# An antibody Fv against OsmY: interface review

Target, osmotically-inducible protein OsmY from unclassified Dyella: MKPSQRGPRDEPGDPAGHAGEQGPRRAQPDDEDILHTICERLAGDADVDASEIDVSVRDGRVLLAGMVPSRQTRRDAEAIAESARGVHEVENRLKVESEDTPPF

Starting antibody Fv, with VH and VL each numbered sequentially along the chain: VH: EVQLVESGPGLVQPSQSLSITCTVSGFYVMAYRLHWVRQSPGKGLEWLGVILQFGKTRYNAAFISRLSITKDNSKSQVFFKMNSLQPNDTAVYYCDRQEAPFAPSDYWGQGTLVTVSA VL: DVLMTQSPLSLPVSLGDQASISCRSSQTLLDDDGDNLLEWYLQKPGQSPKLLIYKASNLEYGVPDRFSGSGSGTDFTLKISRVEAEDLGVYYCFQTLSRIHTFGGGTKLEIK

Folding the sequences together gives this model.
């Protein structure tokens, strides 16, 4: 369970080491940039039906929720999320329609 | 920094269509769910619908036959269209942003008043 | 659809009074994770709604601690321990368990 984070966003503490593009470190993507990247990649992948996927990111941890049509799509969505720079954990809560849909 | 601004026609005649644009700034539209809510004197707040991150929509059953929500991610705009307006559709219309699938909405527009003449 | 019933519809108070507002849903609001997906909003005249409480009992950032939420399943309560002038307005409960979200009918908190 994750409570919603509301109110002003705290600035992360960034290391101050840099020297142009050739410095020892580049700034890490913040959660908004990570989220945008994952959403763009999911929307742009011809083989992934993302229409029922919900994505959220906090502190580099990605949550995938919602429904997908197959186990393959579930795995592909996770792989896309894992590929984004700055992600260090993906929690995959996607359900597969063929397995999780009530029989009614 | 995060803002949502509703822009609508103000006055609408009965049976006409209503179009409202929610223009956002300070965040990527494709990364969030955007909801529409209205407030009328007779019914208070009513949830109308939502557009999900990838374009799927869900609508209040009372409005589904005449409501369409779309968006243009590149323009940072969400579009609300409702057909066949009647005087009891007079209300202030809001768009709001849902931060995450399990979170409440965190930012609301200031609303736009739509009056349907009698 | 999930029907949300609030009571009272109007709640006249004196400043400093306690206030209690009830919300009942036609079906349980508990999700699979054990969270009650019930929110409380305050709307003051001319303003957009402001979130007070989420998941039935969690106080939103910046909301004074004289507000508290309680309840589970189908019955929920918002309490204000000492009403102040800034608390006047219309209070709404809101469920998000269903894909089709629903507001309660509202409770107007007003001066006697």

Nothing described here has been made or tested in a laboratory; every structure, contact and binding effect is a computed prediction.

## The outer part of CDR-H3, with CDR-H2 and CDR-L2

Trial 1 makes VH Ser105→Arg, late in CDR-H3. The reference, meaning the best design so far, is here the starting antibody, and its Ser105 has no lasting contact with the target. The modelled interface deteriorates, so the reference stays as it is. The model cannot place Arg105 reliably, and no contact explains the loss. One possibility is that a long, charged side chain is simply a burden where a small one sat without touching anything.

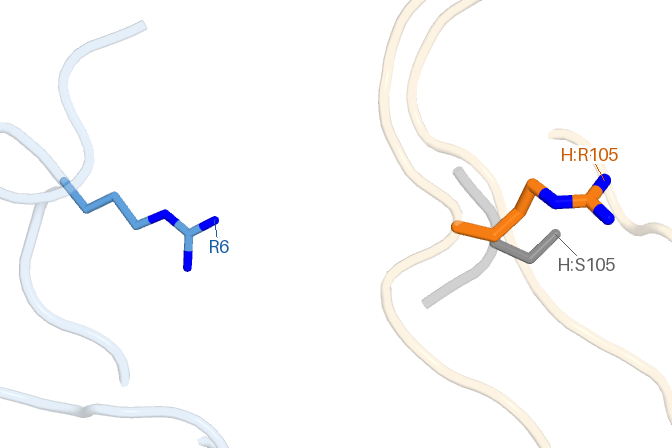
VH Ser105→Arg is shown near target Arg6, with the old side chain in gray, the new one in orange and the target residue in blue. Only one of the repeated predictions is pictured each time, with dashes for its possible hydrogen bonds; the text follows the consensus of the predictions, so the two can differ.

Trial 2 combines two changes, VH Leu52→Phe in CDR-H2 and VL Tyr61→Phe in CDR-L2. In the reference, Leu52 only grazes target Ser51, and Tyr61 has no steady contact. Predicted affinity is essentially unchanged, and neither change is kept. The modelled binding pose moves somewhat, yet neither new phenylalanine settles against the target. With so little contact before or after, a flat result is unsurprising, though the pair cannot show what either change does alone.

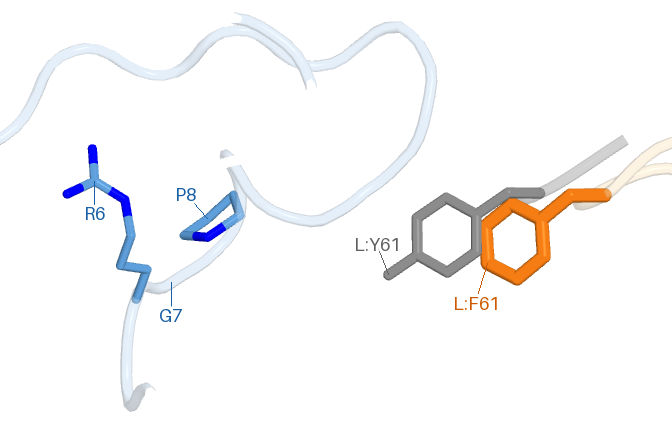
VL Tyr61→Phe is shown with target Arg6, Gly7 and Pro8.

Trial 3 returns to CDR-H3 with VH Ala103→Asp. Ala103 makes no steady contact in the reference. The change is computed to be neutral, and the reference is retained. Asp103 does form a salt bridge with Arg58 of the target, a sensible pairing of opposite charges. Its benefit may be offset by the cost of taking two charged groups out of water.

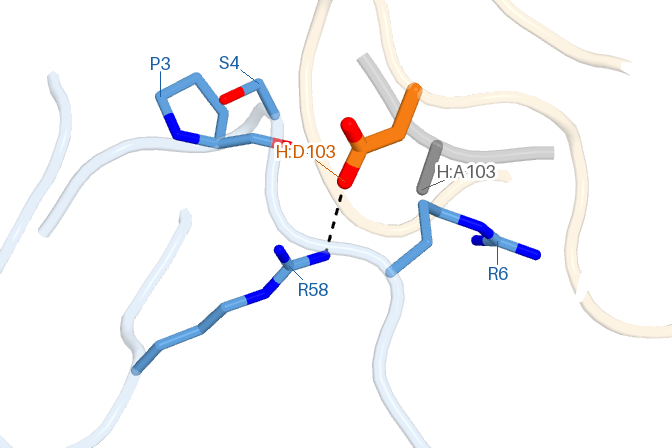
VH Ala103→Asp is shown with target Pro3, Ser4, Arg6 and Arg58.

## CDR-H2 position 53, facing target Asp54 and Val55

Trial 4 makes VH Gln53→Arg. In the reference, the Gln53 side chain hydrogen-bonds to the backbone of target Val55. Predicted affinity is far lower, and the change is dropped. Arg53 has no reliable position in the model. The likely difficulty is fitting a long, charged side chain into a place where target Leu35, Cys39, Ile53 and Val55 are all close by.

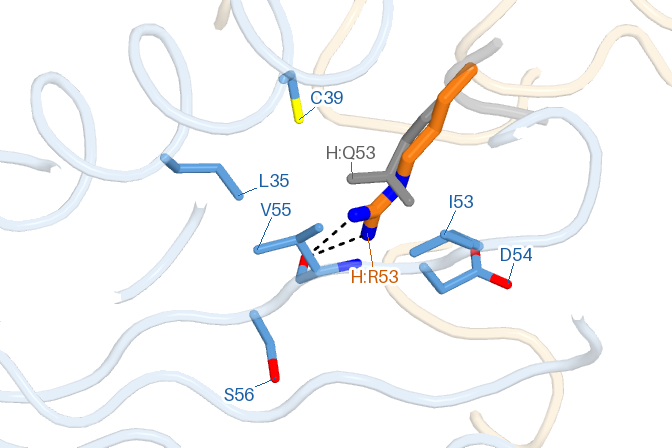
VH Gln53→Arg is shown with target Leu35, Cys39, Ile53, Asp54, Val55 and Ser56.

Trial 5 pairs VH Phe27→His, in CDR-H1, with VH Gln53→Tyr. Phe27 makes only marginal contact with target Glu32, while Gln53 holds the same hydrogen bond to the Val55 backbone. Together the changes are computed to be unfavorable, and the reference is unchanged. Neither new side chain is placed with confidence. Tyrosine's bulk may be a poor fit at position 53, but the accompanying histidine could be responsible for some or all of the loss.

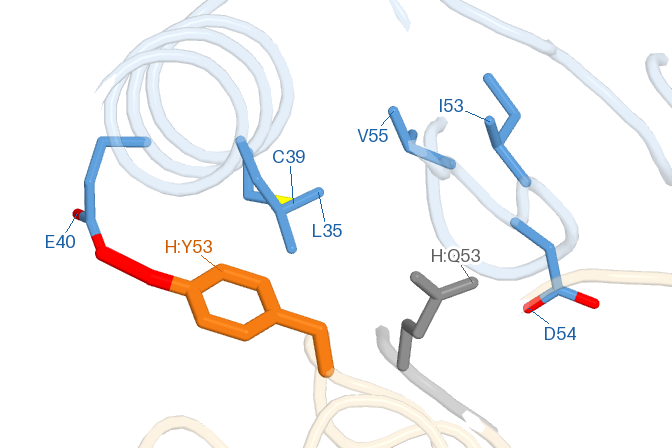
VH Gln53→Tyr is shown with target Leu35, Cys39, Glu40, Ile53, Asp54 and Val55.

Trial 6 makes VH Gln53→Ile, again replacing the side chain that bonds to the Val55 backbone. The modelled interface improves, and this design becomes the reference. Ile53 packs against target Asp54 as the pose shifts, while VH Phe54 loses its contact with target Ile53. The hydrogen bond is gone here too, so its loss alone need not be harmful. A compact, uncharged side chain probably suits this site better than a long or bulky one.

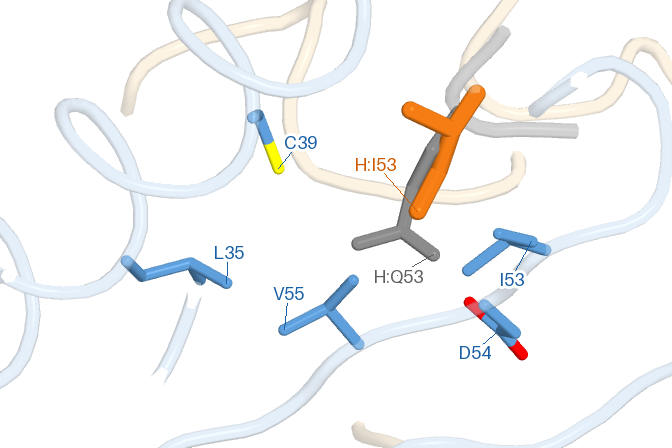
VH Gln53→Ile is shown with target Leu35, Cys39, Ile53, Asp54 and Val55.

## The end of CDR-H3, near the target's N-terminus

Trial 7 makes VH Asp106→Thr. In the reference, Asp106 just reaches target Ser4. Predicted affinity stays about level, and the change is not carried forward. Thr106 has no steady contact, and VH Met30, over in CDR-H1, no longer packs against target His36. Position 106 contributes little contact in either form, which may be why the swap hardly matters.

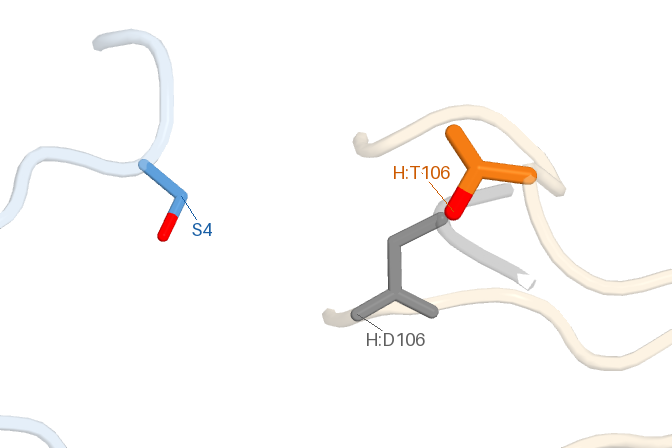
VH Asp106→Thr is shown with target Ser4.

## The hydrophobic pocket under CDR-H2

Trial 8 makes VH Phe54→Leu. Phe54 lies against target Cys39, Leu42, Ala43 and Ala50, a largely nonpolar surface. The effect is computed to be negligible, and phenylalanine remains in the reference. Leu54 keeps its contacts with Ala43 and Ala50 but not those with Cys39 and Leu42. Both side chains are hydrophobic, and that shared character may matter more here than the aromatic ring.

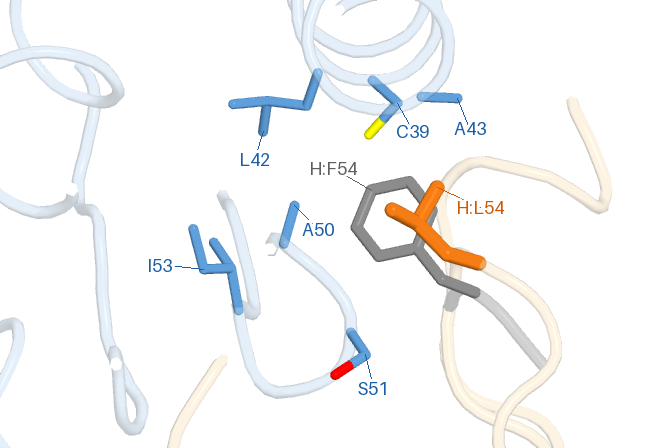
VH Phe54→Leu is shown with target Cys39, Leu42, Ala43, Ala50, Ser51 and Ile53.

## CDR-H1 beside target Glu32

Trial 9 makes VH Tyr32→Phe, which removes a single hydroxyl group. Tyr32 hydrogen-bonds to target Glu32 and packs on Glu32 and Leu35. Predicted affinity is lower, and the reference keeps tyrosine. Phe32 only brushes Leu35. The pose also shifts, and VH Tyr28 loses its backbone hydrogen bond to Glu32 and another hydrogen bond to target Asp33. Losing a polar group next to an acidic residue is the probable cause.

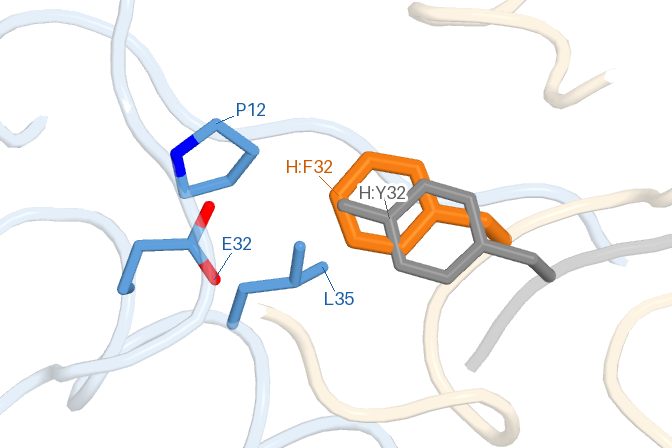
VH Tyr32→Phe is shown with target Pro12, Glu32 and Leu35.

## CDR-H3 position 101 over the target strands

Trial 10 makes VH Pro101→Ile. Pro101 packs on target Asp54, Val55, Ser56, Leu63 and Ala65. The modelled interface deteriorates, so proline stays. Ile101 touches only Asp54 and Ala65, and the pose moves. In CDR-H1, Met30 loses its packing on target His36, and Tyr32 its packing on Glu32. Isoleucine is larger and shaped differently from proline, and the loop may not accommodate it without disturbing its neighbors.

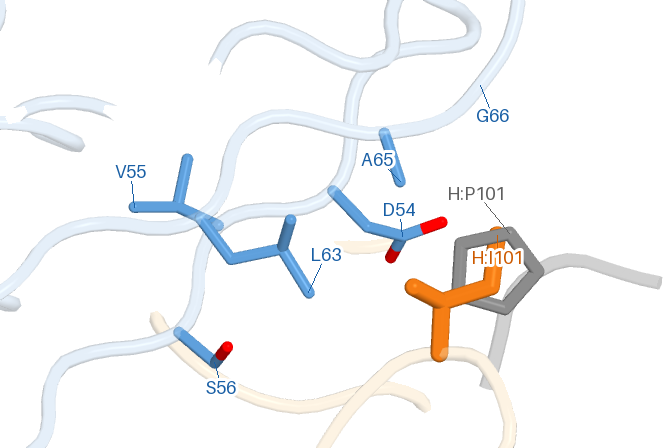
VH Pro101→Ile is shown with target Asp54, Val55, Ser56, Leu63, Ala65 and Gly66.

## CDR-H2 position 58 and target Glu52

Trial 11 makes VH Arg58→Tyr. Arg58 forms a salt bridge with target Glu52. The change is computed to be favorable and becomes part of the reference. Tyr58 hydrogen-bonds to the same glutamate, while the shifted pose costs VH Tyr28 its hydrogen bond to target Asp33. Tyrosine may do well because it keeps a polar link to Glu52 without needing a full charge of its own.

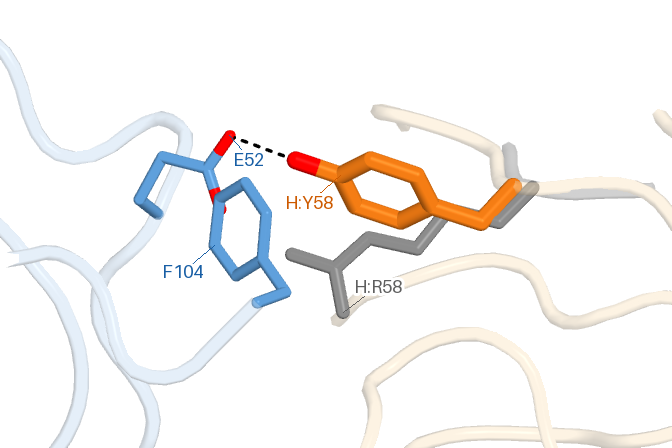
VH Arg58→Tyr is shown with target Glu52 and Phe104.

## CDR-H3 positions 100 and 101 over the same strands

Trial 12 makes VH Pro101→Val, at the site where proline packs on target Asp54, Val55, Ser56, Leu63 and Ala65. Predicted affinity is higher, and valine is carried forward. Val101 itself packs only on Ala65, so its own contacts do not explain the gain. Around it the pose shifts. VH Ala100 now packs on target Asp54, and two salt bridges appear from the light chain, VL Asp33 to target Lys95 and VL Arg99 to target Glu97. In exchange, VH Tyr32 loses its contacts with Glu32, and Met30 its packing on Glu40. The new charge pairs may outweigh those losses.

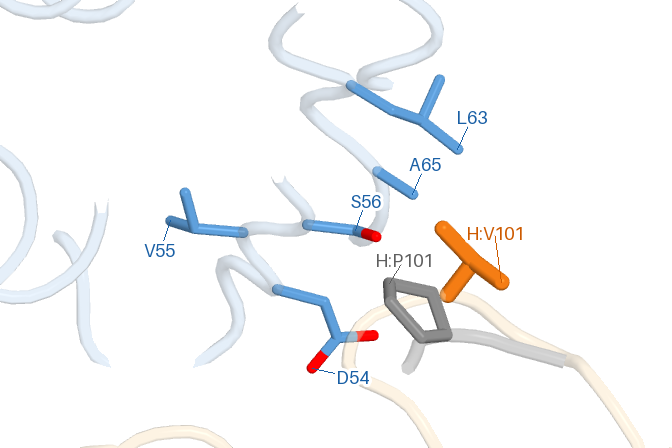
VH Pro101→Val is shown with target Asp54, Val55, Ser56, Leu63 and Ala65.

Trial 13 makes VH Ala100→Asn, next to the new valine. Ala100 packs on target Asp54. The modelled interface improves again, and asparagine joins the reference. Asn100 touches both Asp54 and Ala65, and VH Phe102 now packs on target Lys95. A somewhat larger, polar side chain plausibly suits a spot beside an acidic residue.

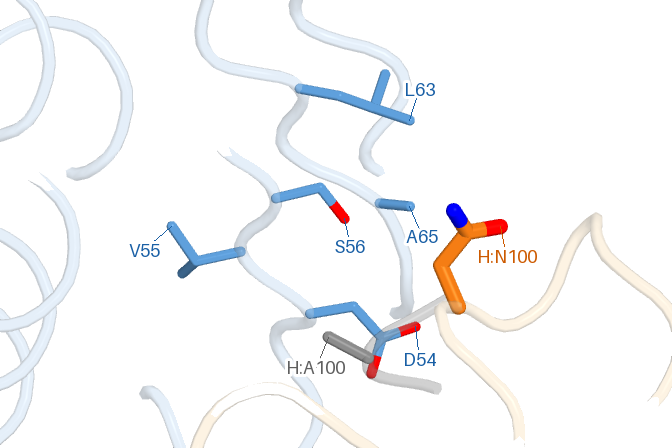
VH Ala100→Asn is shown with target Asp54, Val55, Ser56, Leu63 and Ala65.

Trial 14 makes VH Asn100→Ile, replacing the side chain that packs on Asp54 and Ala65. This is computed to be unfavorable, and asparagine stays. Ile100 actually reaches more of the target, packing on Asp54, Ser56, Leu63 and Ala65. VH Tyr28 also gains contacts with Glu32 and Asp33, but loses a hydrogen bond to His36. Phe54 comes away from target Ile53, and Phe102 from Lys95. The contacts give a mixed picture; the loss of a polar group beside Asp54 may be part of the answer.

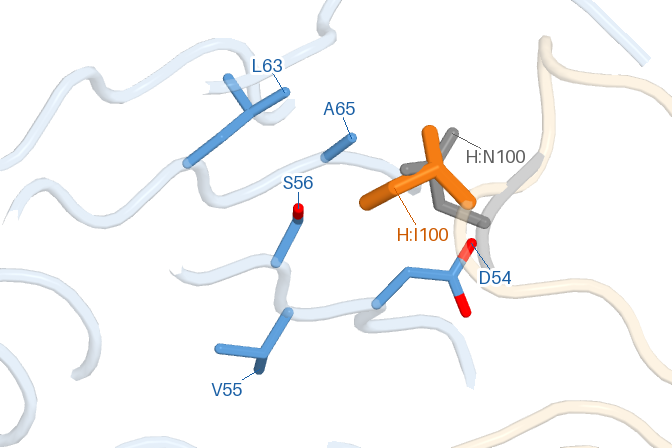
VH Asn100→Ile is shown with target Asp54, Val55, Ser56, Leu63 and Ala65, the old binder being laid onto the new pose.

## The light chain and the target's C-terminal tail

Trial 15 combines VL Leu37→Tyr in CDR-L1 with VL Leu97→Val in CDR-L3. Neither leucine has a steady contact in the reference. Predicted affinity is higher, and both changes are adopted. Tyr37 packs on target Pro103 and Val97 on target Pro102. As the pose shifts, VH Val101 also meets Pro103, and the VH Arg33 side chain hydrogen-bonds to the backbone of target Phe104. Some contacts go, including the salt bridge from VL Asp33 to Lys95 and a hydrogen bond from VH Glu99 to Ser56. Aromatic and nonpolar side chains commonly pack well on proline, but the two contributions cannot be separated.

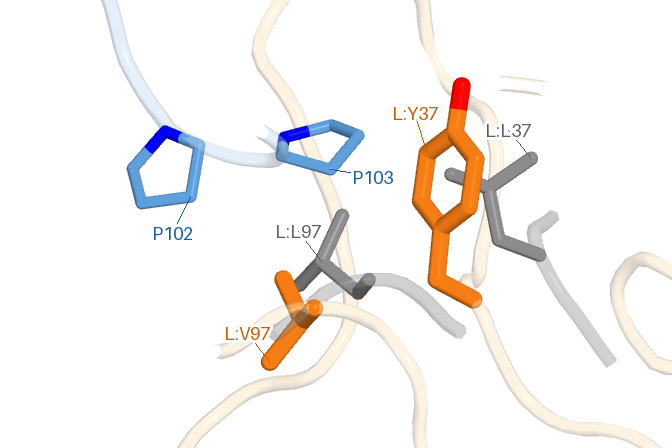
VL Leu37→Tyr and VL Leu97→Val are shown with target Pro102 and Pro103.

## The resulting design

The best design overall is the one from trial 15. It carries VH Gln53→Ile, Arg58→Tyr, Ala100→Asn and Pro101→Val, with VL Leu37→Tyr and Leu97→Val. Its predicted affinity is far higher than that of the starting antibody, and its interface is modelled with confidence.

Final design, VH and VL: VH: EVQLVESGPGLVQPSQSLSITCTVSGFYVMAYRLHWVRQSPGKGLEWLGVILIFGKTYYNAAFISRLSITKDNSKSQVFFKMNSLQPNDTAVYYCDRQENVFAPSDYWGQGTLVTVSA VL: DVLMTQSPLSLPVSLGDQASISCRSSQTLLDDDGDNYLEWYLQKPGQSPKLLIYKASNLEYGVPDRFSGSGSGTDFTLKISRVEAEDLGVYYCFQTVSRIHTFGGGTKLEIK

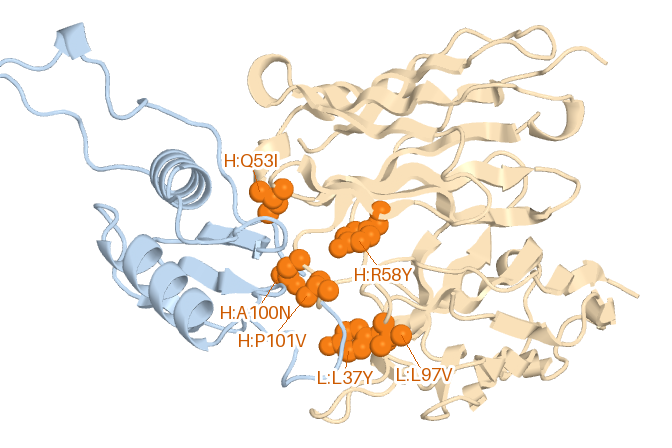
The whole final complex is shown with the target in pale blue, the binder in pale orange and the side chains that differ from the start as orange spheres.

## What this target wants from a binder

The predictions favor a heavy chain that covers the target's helices and strands, and a light chain that holds its C-terminal tail. At VH 54, a hydrophobic side chain should fill the pocket around Cys39, Leu42, Ala43 and Ala50; phenylalanine and leucine are predicted to serve about equally. At VH 53, compact isoleucine is favored. Arginine is strongly disfavored there, and tyrosine is doubtful, having been tried only alongside another change.

Near target Glu52, VH 58 does better with tyrosine than arginine, while VH Lys56 supplies a salt bridge to the same residue. VH Arg33 pairs with Asp54. Both residues are worth keeping on the strength of their contacts, although neither was varied. VH Tyr32 is preferred to phenylalanine, but its bond to Glu32 later disappears from an improved design, so that contact is not indispensable.

In CDR-H3, position 100 favors asparagine over alanine or isoleucine. Position 101 favors valine over proline, while isoleucine fares worse than proline, though it was tested before position 58 changed. More contacts do not guarantee a better prediction at either position.

On the light chain, tyrosine at 37 and valine at 97 are favored as a pair against Pro102 and Pro103. Acidic CDR-L1 residues can pair with Lys95, and VL Arg99 with Glu52 and Glu97.

What to avoid is long or charged bulk without a partner, as at VH 53 and perhaps VH 105. Changes at sites with little contact, such as VH 103 and 106, are predicted to bring little, even when one adds a salt bridge.